Client: The site I'm looking at centers on a helix leucine, a hydrophobic spot with several lysines nearby. It belongs to an archaeal Fe-S cluster protein, or possibly one domain of it.

The target sequence is: MSYFFYENIMDHYKNPRNKGKLDFYDSEYGDSNPTCGDSVKIYLKVNGNKIEKISFEGSGCALSIASSSILTEMVKGTNLDDALNLSEKDIMNELGIKELGPNRIKCVALPVKVLKMAILSYKAKQL

My starting nanobody is: EVQLVESGGGQVETGGSLRLSCQASGSISSITLMAWFRQRPGKEREFVATIDLKDGDTTYGSSVKGRFTISRDNAKSTVYLQMNSLKPEDTAVYYCYAHYRGDSSWGQGTQVTVSS

Here is the predicted structure of the unmutated complex.
């Protein structure tokens, strides 16, 4: 475990970006992993097929919170369709994590799934 | 461009089962995610289930989790929705959705009616 990877996770855990609820949003989605107690909810404000504003609320392990923090930073201002292509590997790369065991990878996967579901919920409402 | 055709809808009694199919054609190799949505009478279209075609990962709406199963064939051209323990609240038009690079497609929908 490299020192660099440690600092990234702790920074995003102790100083989470975009944590909170948006005053105005176009879509929201929340989910939890009852086995380990992680929960994540994401709020999206969309403008012209792009994520104008994004925030999350959540509780759980440090990796879950750090992953939500970095994910929301990565997708702010990006196209909805590009955000749908993200995976937990993209989050791991941004945090400097080369590999995770099967239990820890769930902490990273949860916020990615929640984001994708929030985007799909938004698309459904536009029809 | 991708075209989607749903089939398998119909009428079934409460507690029964149906299997929906969605066949994709066109640029099917570019599809990265497929999903089912539904529109219940007087309601907005809502998410039902997704399958990520890159790794097979699935996600379900809370009202159908444990009762519905999304799956795909080996060629990734057809996606299924197995619907078990059906309730009158599941009555809806079910739509297939595909996401592919830079675009998305919707099917025409198939009616599912669950009677008492």
């Amino acid at each position: 475990m490299s020192y660099f990877f440690y600092e990234n996770i702790m920074d995003h855990y102790k100083n989470p970006r975009n944590k909170g609820k948006l005053d105005f949003y176009d879509s929201e989605y929340g989910d939890s992993n009852p086995t380990c107690g992680d929960s994540v909810k994401i709020y999206l404000k969309v403008n012209g097929n792009k994520i104008e504003k994004i925030s999350f609320e959540g509780s759980g392990c440090a990796l879950s919170i750090a992953s939500s923090s970095i994910l929301t930073e990565m997708v702010k201002g990006t196209n909805l369709d590009d955000a749908l292509n993200l995976s937990e590997k993209d989050i791991m790369n941004e945090l400097g994590i080369k590999e995770l065991g099967p239990n820890r990878i769930k902490c990273v996967a949860l916020p990615v799934k929640v984001l994708k579901m929030a985007i799909l919920s938004y698309k459904a409402k536009q029809l | 461009e991708v075209q989607l055709v749903e089939s398998g809808g119909g009428q079934v009694e409460t507690g029964g089962s149906l299997r929906l199919s969605c066949q994709a054609s066109g640029s099917i190799s570019s599809i990265t995610l497929m999903a089912w949505f539904r529109q219940r009478p007087g309601k907005e279209r809502e998410f039902v289930a997704t399958i990520d075609l890159k790794d097979g990962d699935t996600t379900y709406g809370s009202s159908v989790k444990g009762r519905f199963t999304i799956s795909r064939d080996n060629a990734k051209s057809t996606v299924y929705l197995q619907m078990n323990s059906l309730k009158p609240e599941d009555t809806a038009v079910y739509y297939c959705y595909a996401h592919y690079r830079g675009d998305s497609s919707w099917g025409q929908g198939t009616q599912v009616t669950v009677s008492s």

What holds them together?

Consultant: Structures and binding changes alike are computational predictions, not measurements. Numbering runs sequentially along each chain, without an antibody scheme. That leucine is target Leu120, covered by binder Phe37 and Tyr97. Binder Phe47, Thr50 and Thr59 rest on target Met117. Binder Asp52 and Asp57 form salt bridges with target Lys116 and Lys113, respectively, while binder His99 hydrogen-bonds to target Asn85. This design is our first template.

Client: What does Leu33Asn do in CDR1?

Consultant: Predicted affinity is lower. The leucine only grazes target Leu120, yet with asparagine no reliable binding arrangement emerges. A polar amide probably suits this hydrophobic spot poorly.

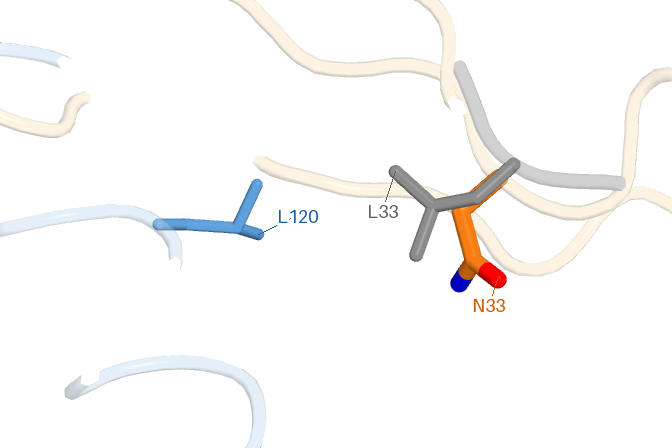
Leu33Asn near target Leu120, with the old side chain gray, the new one orange and the target blue. In every panel, a dashed line is a polar contact in that particular model; the description keeps to bonds found in a majority of the models.

Client: And Tyr97Arg in CDR3?

Consultant: It is predicted to be severely damaging. The tyrosine lies against target Leu120 and Lys123, whereas the mutant has no dependable placement. Losing the ring and bringing positive charge near a lysine could both hurt.

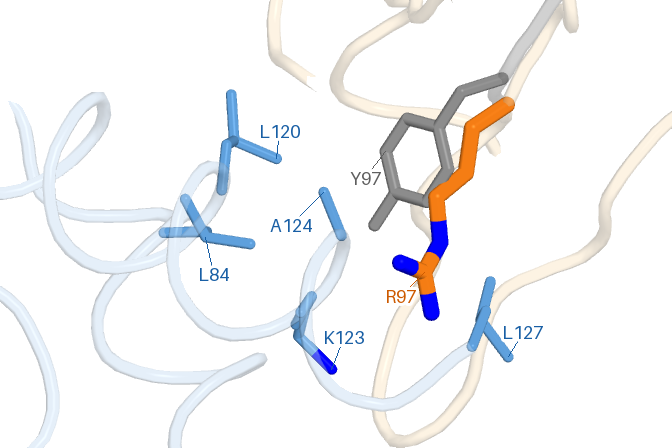
Tyr97Arg with target Leu84, Leu120, Lys123, Ala124 and Leu127.

Client: How about Ile28Thr in CDR1?

Consultant: Predicted affinity hardly moves. Neither side chain keeps a contact with the target. Binder Thr59 picks up packing on target Lys113, without evident benefit.

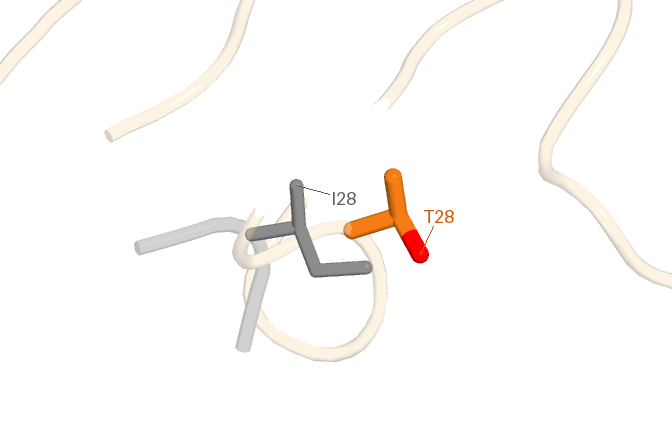
Ile28Thr, with no target residue near enough to show.

Client: What about Thr50Tyr with Asp57Tyr in CDR2?

Consultant: The pair is predicted to be tolerated, with no real gain. Position 50 still meets target Met117, and Tyr57 packs against target Lys113 in place of the salt bridge. Binder Asp52 also loses its bridge to target Lys116. Aromatic packing may offset the lost charge pairs.

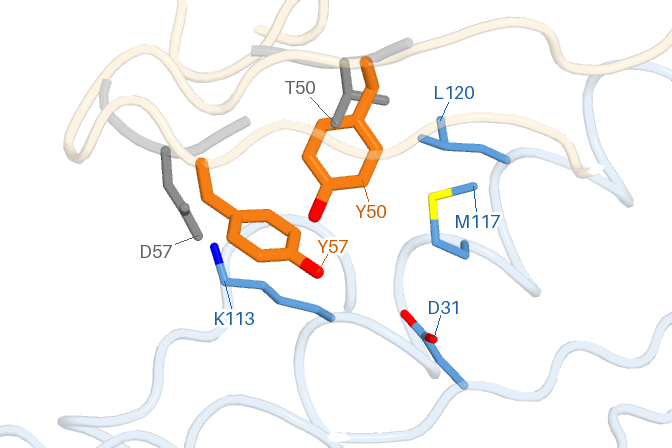
Thr50Tyr and Asp57Tyr with target Asp31, Lys113, Met117 and Leu120.

Client: What happens with Thr58Val in CDR2?

Consultant: It is computed to be neutral. Both residues merely brush target Lys113, so the hydroxyl seems dispensable. Binder Thr59 again gains contact with that lysine.

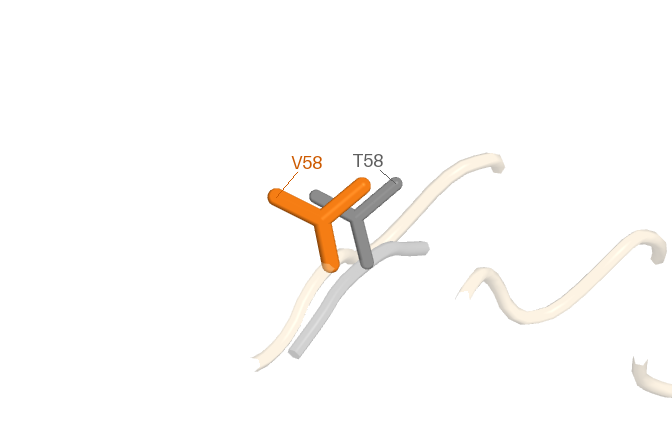
Thr58Val, with no target residue within drawing range.

Client: And Thr32Ile in CDR1?

Consultant: The modelled interface is about as good as before. Either side chain only skims target Asn85, so the extra hydrophobic bulk apparently finds little to cover.

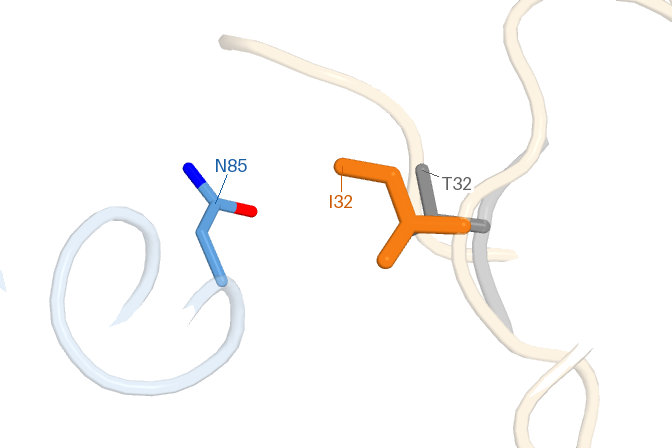
Thr32Ile beside target Asn85.

Client: What does Gly102Ser do in CDR3?

Consultant: Predicted affinity is higher, and this mutant becomes the template. The glycine hardly reaches target Asp81, while serine hydrogen-bonds to target Asp82. The backbone of binder Arg101 now bonds to target Asn85, and binder Thr59 packs on target Lys113. A small hydrogen-bond donor plausibly helps seat the loop on this acidic patch.

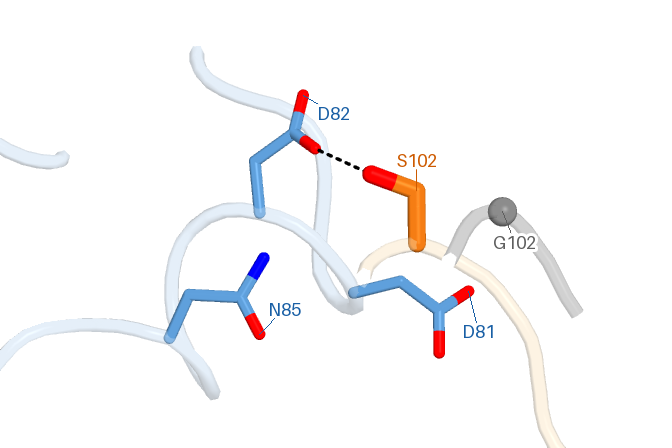
Gly102Ser with target Asp81, Asp82 and Asn85.

Client: How about Leu33Trp with Ser104Lys in CDR3?

Consultant: Together they are computed to be strongly unfavorable. In the template, Leu33 lightly touches target Leu120, and Ser104 skims target Asp81 and Lys123. The mutant has no trustworthy binding arrangement. Tryptophan may be too bulky, or the lysine may repel Lys123, but the pair leaves the cause open.

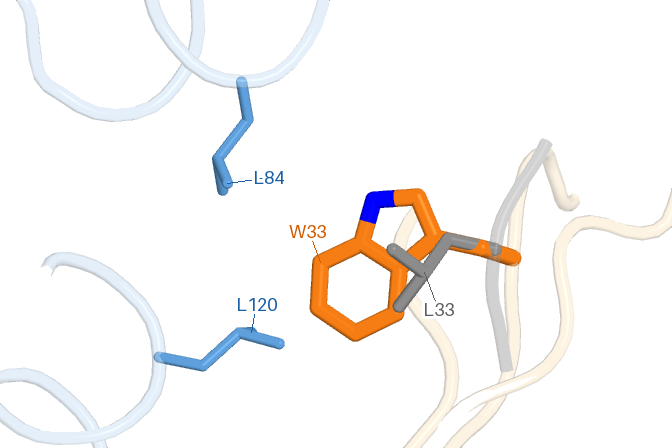
Leu33Trp near target Leu84 and Leu120.

Client: What about Thr58Tyr?

Consultant: This is predicted to be tolerated, leaving the template as it is. The faint contact with target Lys113 disappears and the ring finds no lasting partner. As with valine, the position seems to matter little.

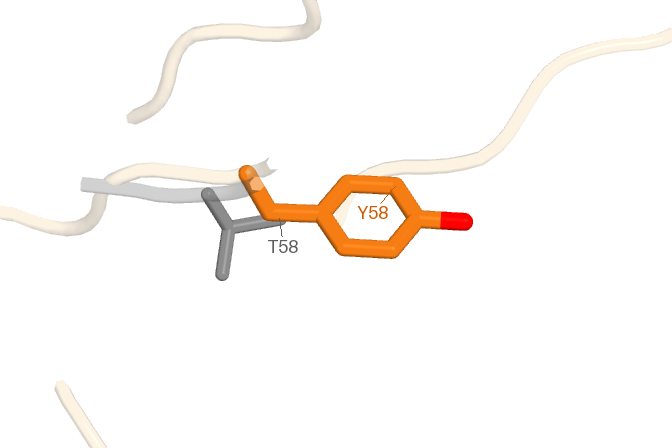
Thr58Tyr, with no target residue close enough to appear.

Client: And its neighbor, Thr59Leu?

Consultant: The modelled interface deteriorates. Leucine packs against target Lys113 and Met117 as threonine does, and binder Phe47 gains contact with target Leu120, but binder Ser102 loses its bond to target Asp82. The different side-chain shape may shift how the nanobody sits.

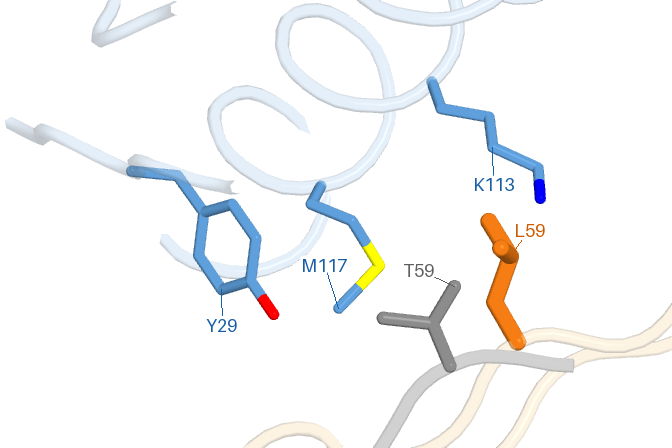
Thr59Leu with target Tyr29, Lys113 and Met117.

Client: What if Leu33Gln accompanies Thr59Leu?

Consultant: Predicted affinity is much lower than the template's. Position 33 trades a light touch on target Leu120 for one on Lys116. Leu59 keeps target Lys113 but loses Met117, and the bond from binder Ser102 is again missing. Since Thr59Leu alone costs less, the glutamine appears to add harm, echoing asparagine.

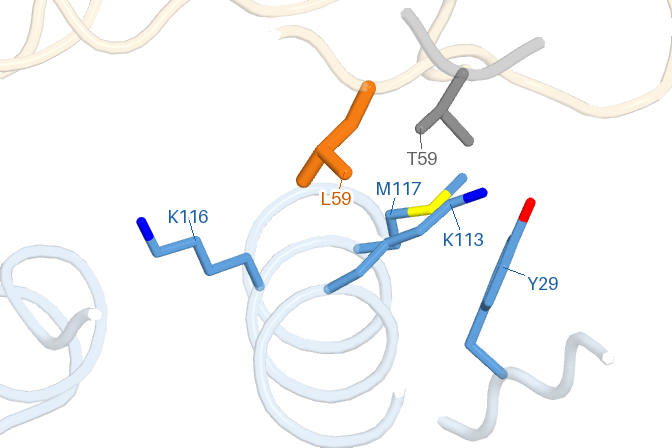
Thr59Leu with target Tyr29, Lys113, Lys116 and Met117.

Client: How does Leu33Phe fare with Asp103Thr in CDR3?

Consultant: The combination is predicted to be advantageous, and both mutations enter the template. Where leucine only grazes target Leu120, phenylalanine packs against Leu84, Lys116 and Leu120. Binder Phe47 also reaches Leu120. Thr103 just touches target Asp81, whereas the aspartate has no stable contact. The ring may fill a hydrophobic gap, and removing a negative charge near Asp81 may help, but neither mutation is isolated.

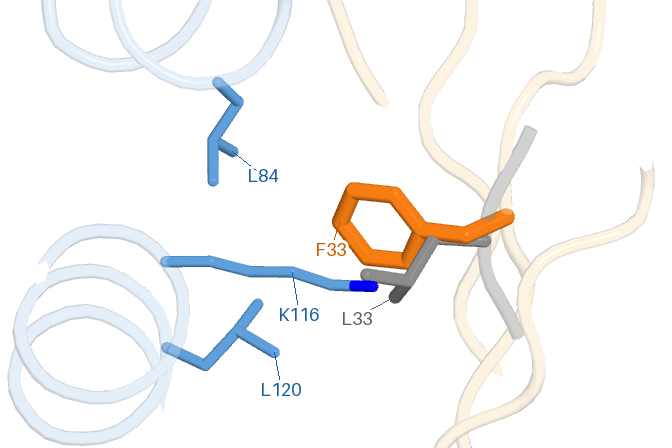
Leu33Phe with target Leu84, Lys116 and Leu120.

Client: What about Thr103Lys with Ser104Arg?

Consultant: The modelled interface deteriorates sharply. Both template residues skim target Asp81, and Ser104 also brushes target Lys123, but the mutant cannot be placed with confidence. Although positive charge might seem to suit Asp81, two long cationic side chains could crowd the loop or repel Lys123.

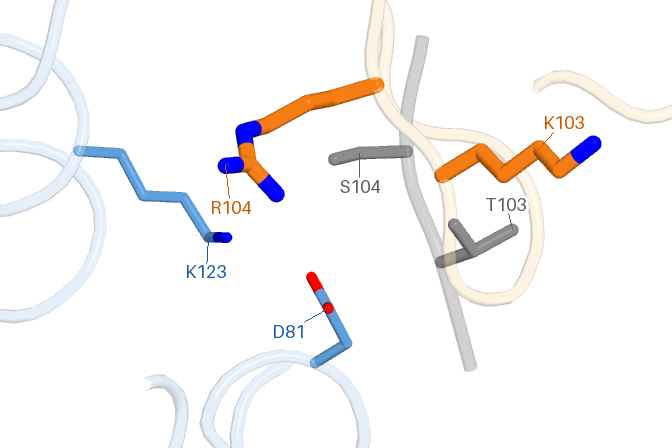
Thr103Lys and Ser104Arg with target Asp81 and Lys123.

Client: And Asp52Glu with Thr59Ile in CDR2?

Consultant: This pair is computed to be favorable and joins the template. By this stage Asp52 has no persistent target contact, and glutamate restores the salt bridge to target Lys116, presumably through its longer reach. Ile59 keeps the packing on target Lys113 and Met117. Unlike leucine, it branches at the beta carbon as threonine does, which may preserve the fit. The credit cannot be divided between them.

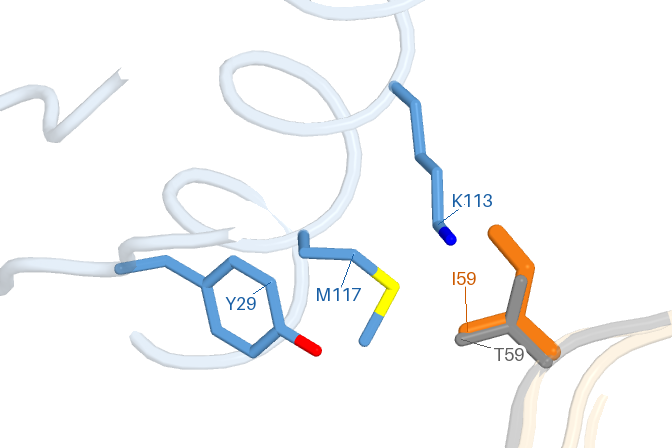
Thr59Ile with target Tyr29, Lys113 and Met117.

Client: What do His99Gln and Ser104Tyr do in CDR3?

Consultant: Predicted affinity is far lower. Gln99 retains the packing on target Asp81 and Leu84, but hydrogen-bonds to Asp81 instead of Asn85. Tyr104 packs against target Lys123 and gives up serine's light contact with Asp81. Losing the Asn85 bond or enlarging position 104 could be responsible, though the contacts don't readily explain so large a drop.

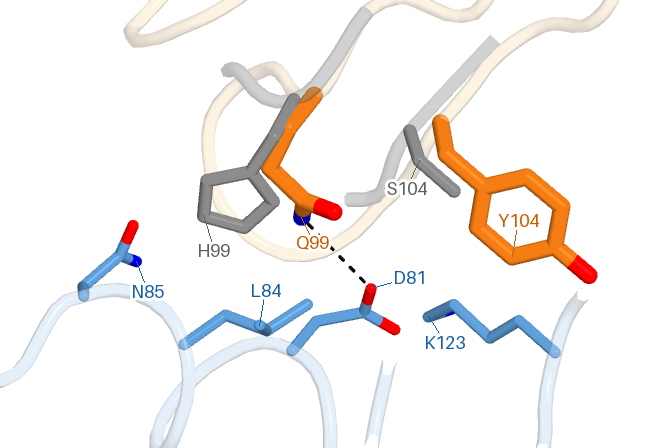
His99Gln and Ser104Tyr with target Asp81, Leu84, Asn85 and Lys123.

Client: Which design comes out best overall?

Consultant: The one carrying Leu33Phe, Asp52Glu, Thr59Ile, Gly102Ser and Asp103Thr. Its predicted affinity is much higher than the starting design's, with moderate confidence in the modelled interface.

Its sequence is: EVQLVESGGGQVETGGSLRLSCQASGSISSITFMAWFRQRPGKEREFVATIELKDGDTIYGSSVKGRFTISRDNAKSTVYLQMNSLKPEDTAVYYCYAHYRSTSSWGQGTQVTVSS

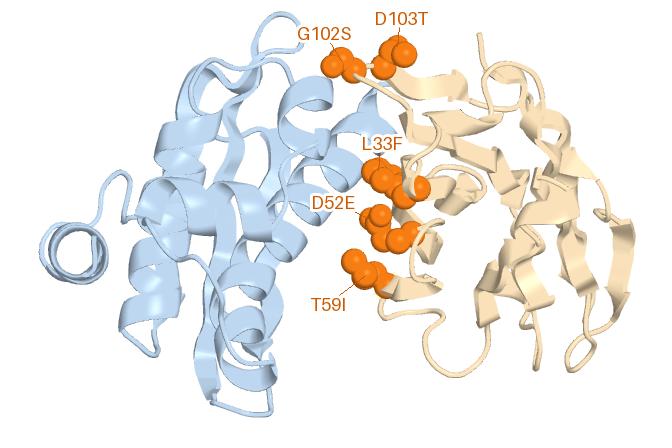
The final complex, with the target pale blue, the binder pale orange and the mutated side chains as orange spheres.

Client: So what does this target want from a binder?

Consultant: The predictions favor aromatic cover over target Leu120, supplied by binder Phe33, Phe37, Phe47 and Tyr97, with binder Arg45 resting on target Ala124 and Leu127. Around that core, they favor glutamate at binder position 52 to reach target Lys116, and a beta-branched residue at 59 against target Lys113 and Met117. Binder His99 and the Arg101 backbone hold target Asn85. Serine is preferred to glycine at 102, although its bond to target Asp82 is not a steady feature of the final model.

Binder positions 28, 32 and 58 look permissive. The predictions disfavor polar amides at 33, arginine at 97 and leucine at 59. They also suggest keeping 104 small: every mutant with a large residue there fares much worse, though each carries a second mutation.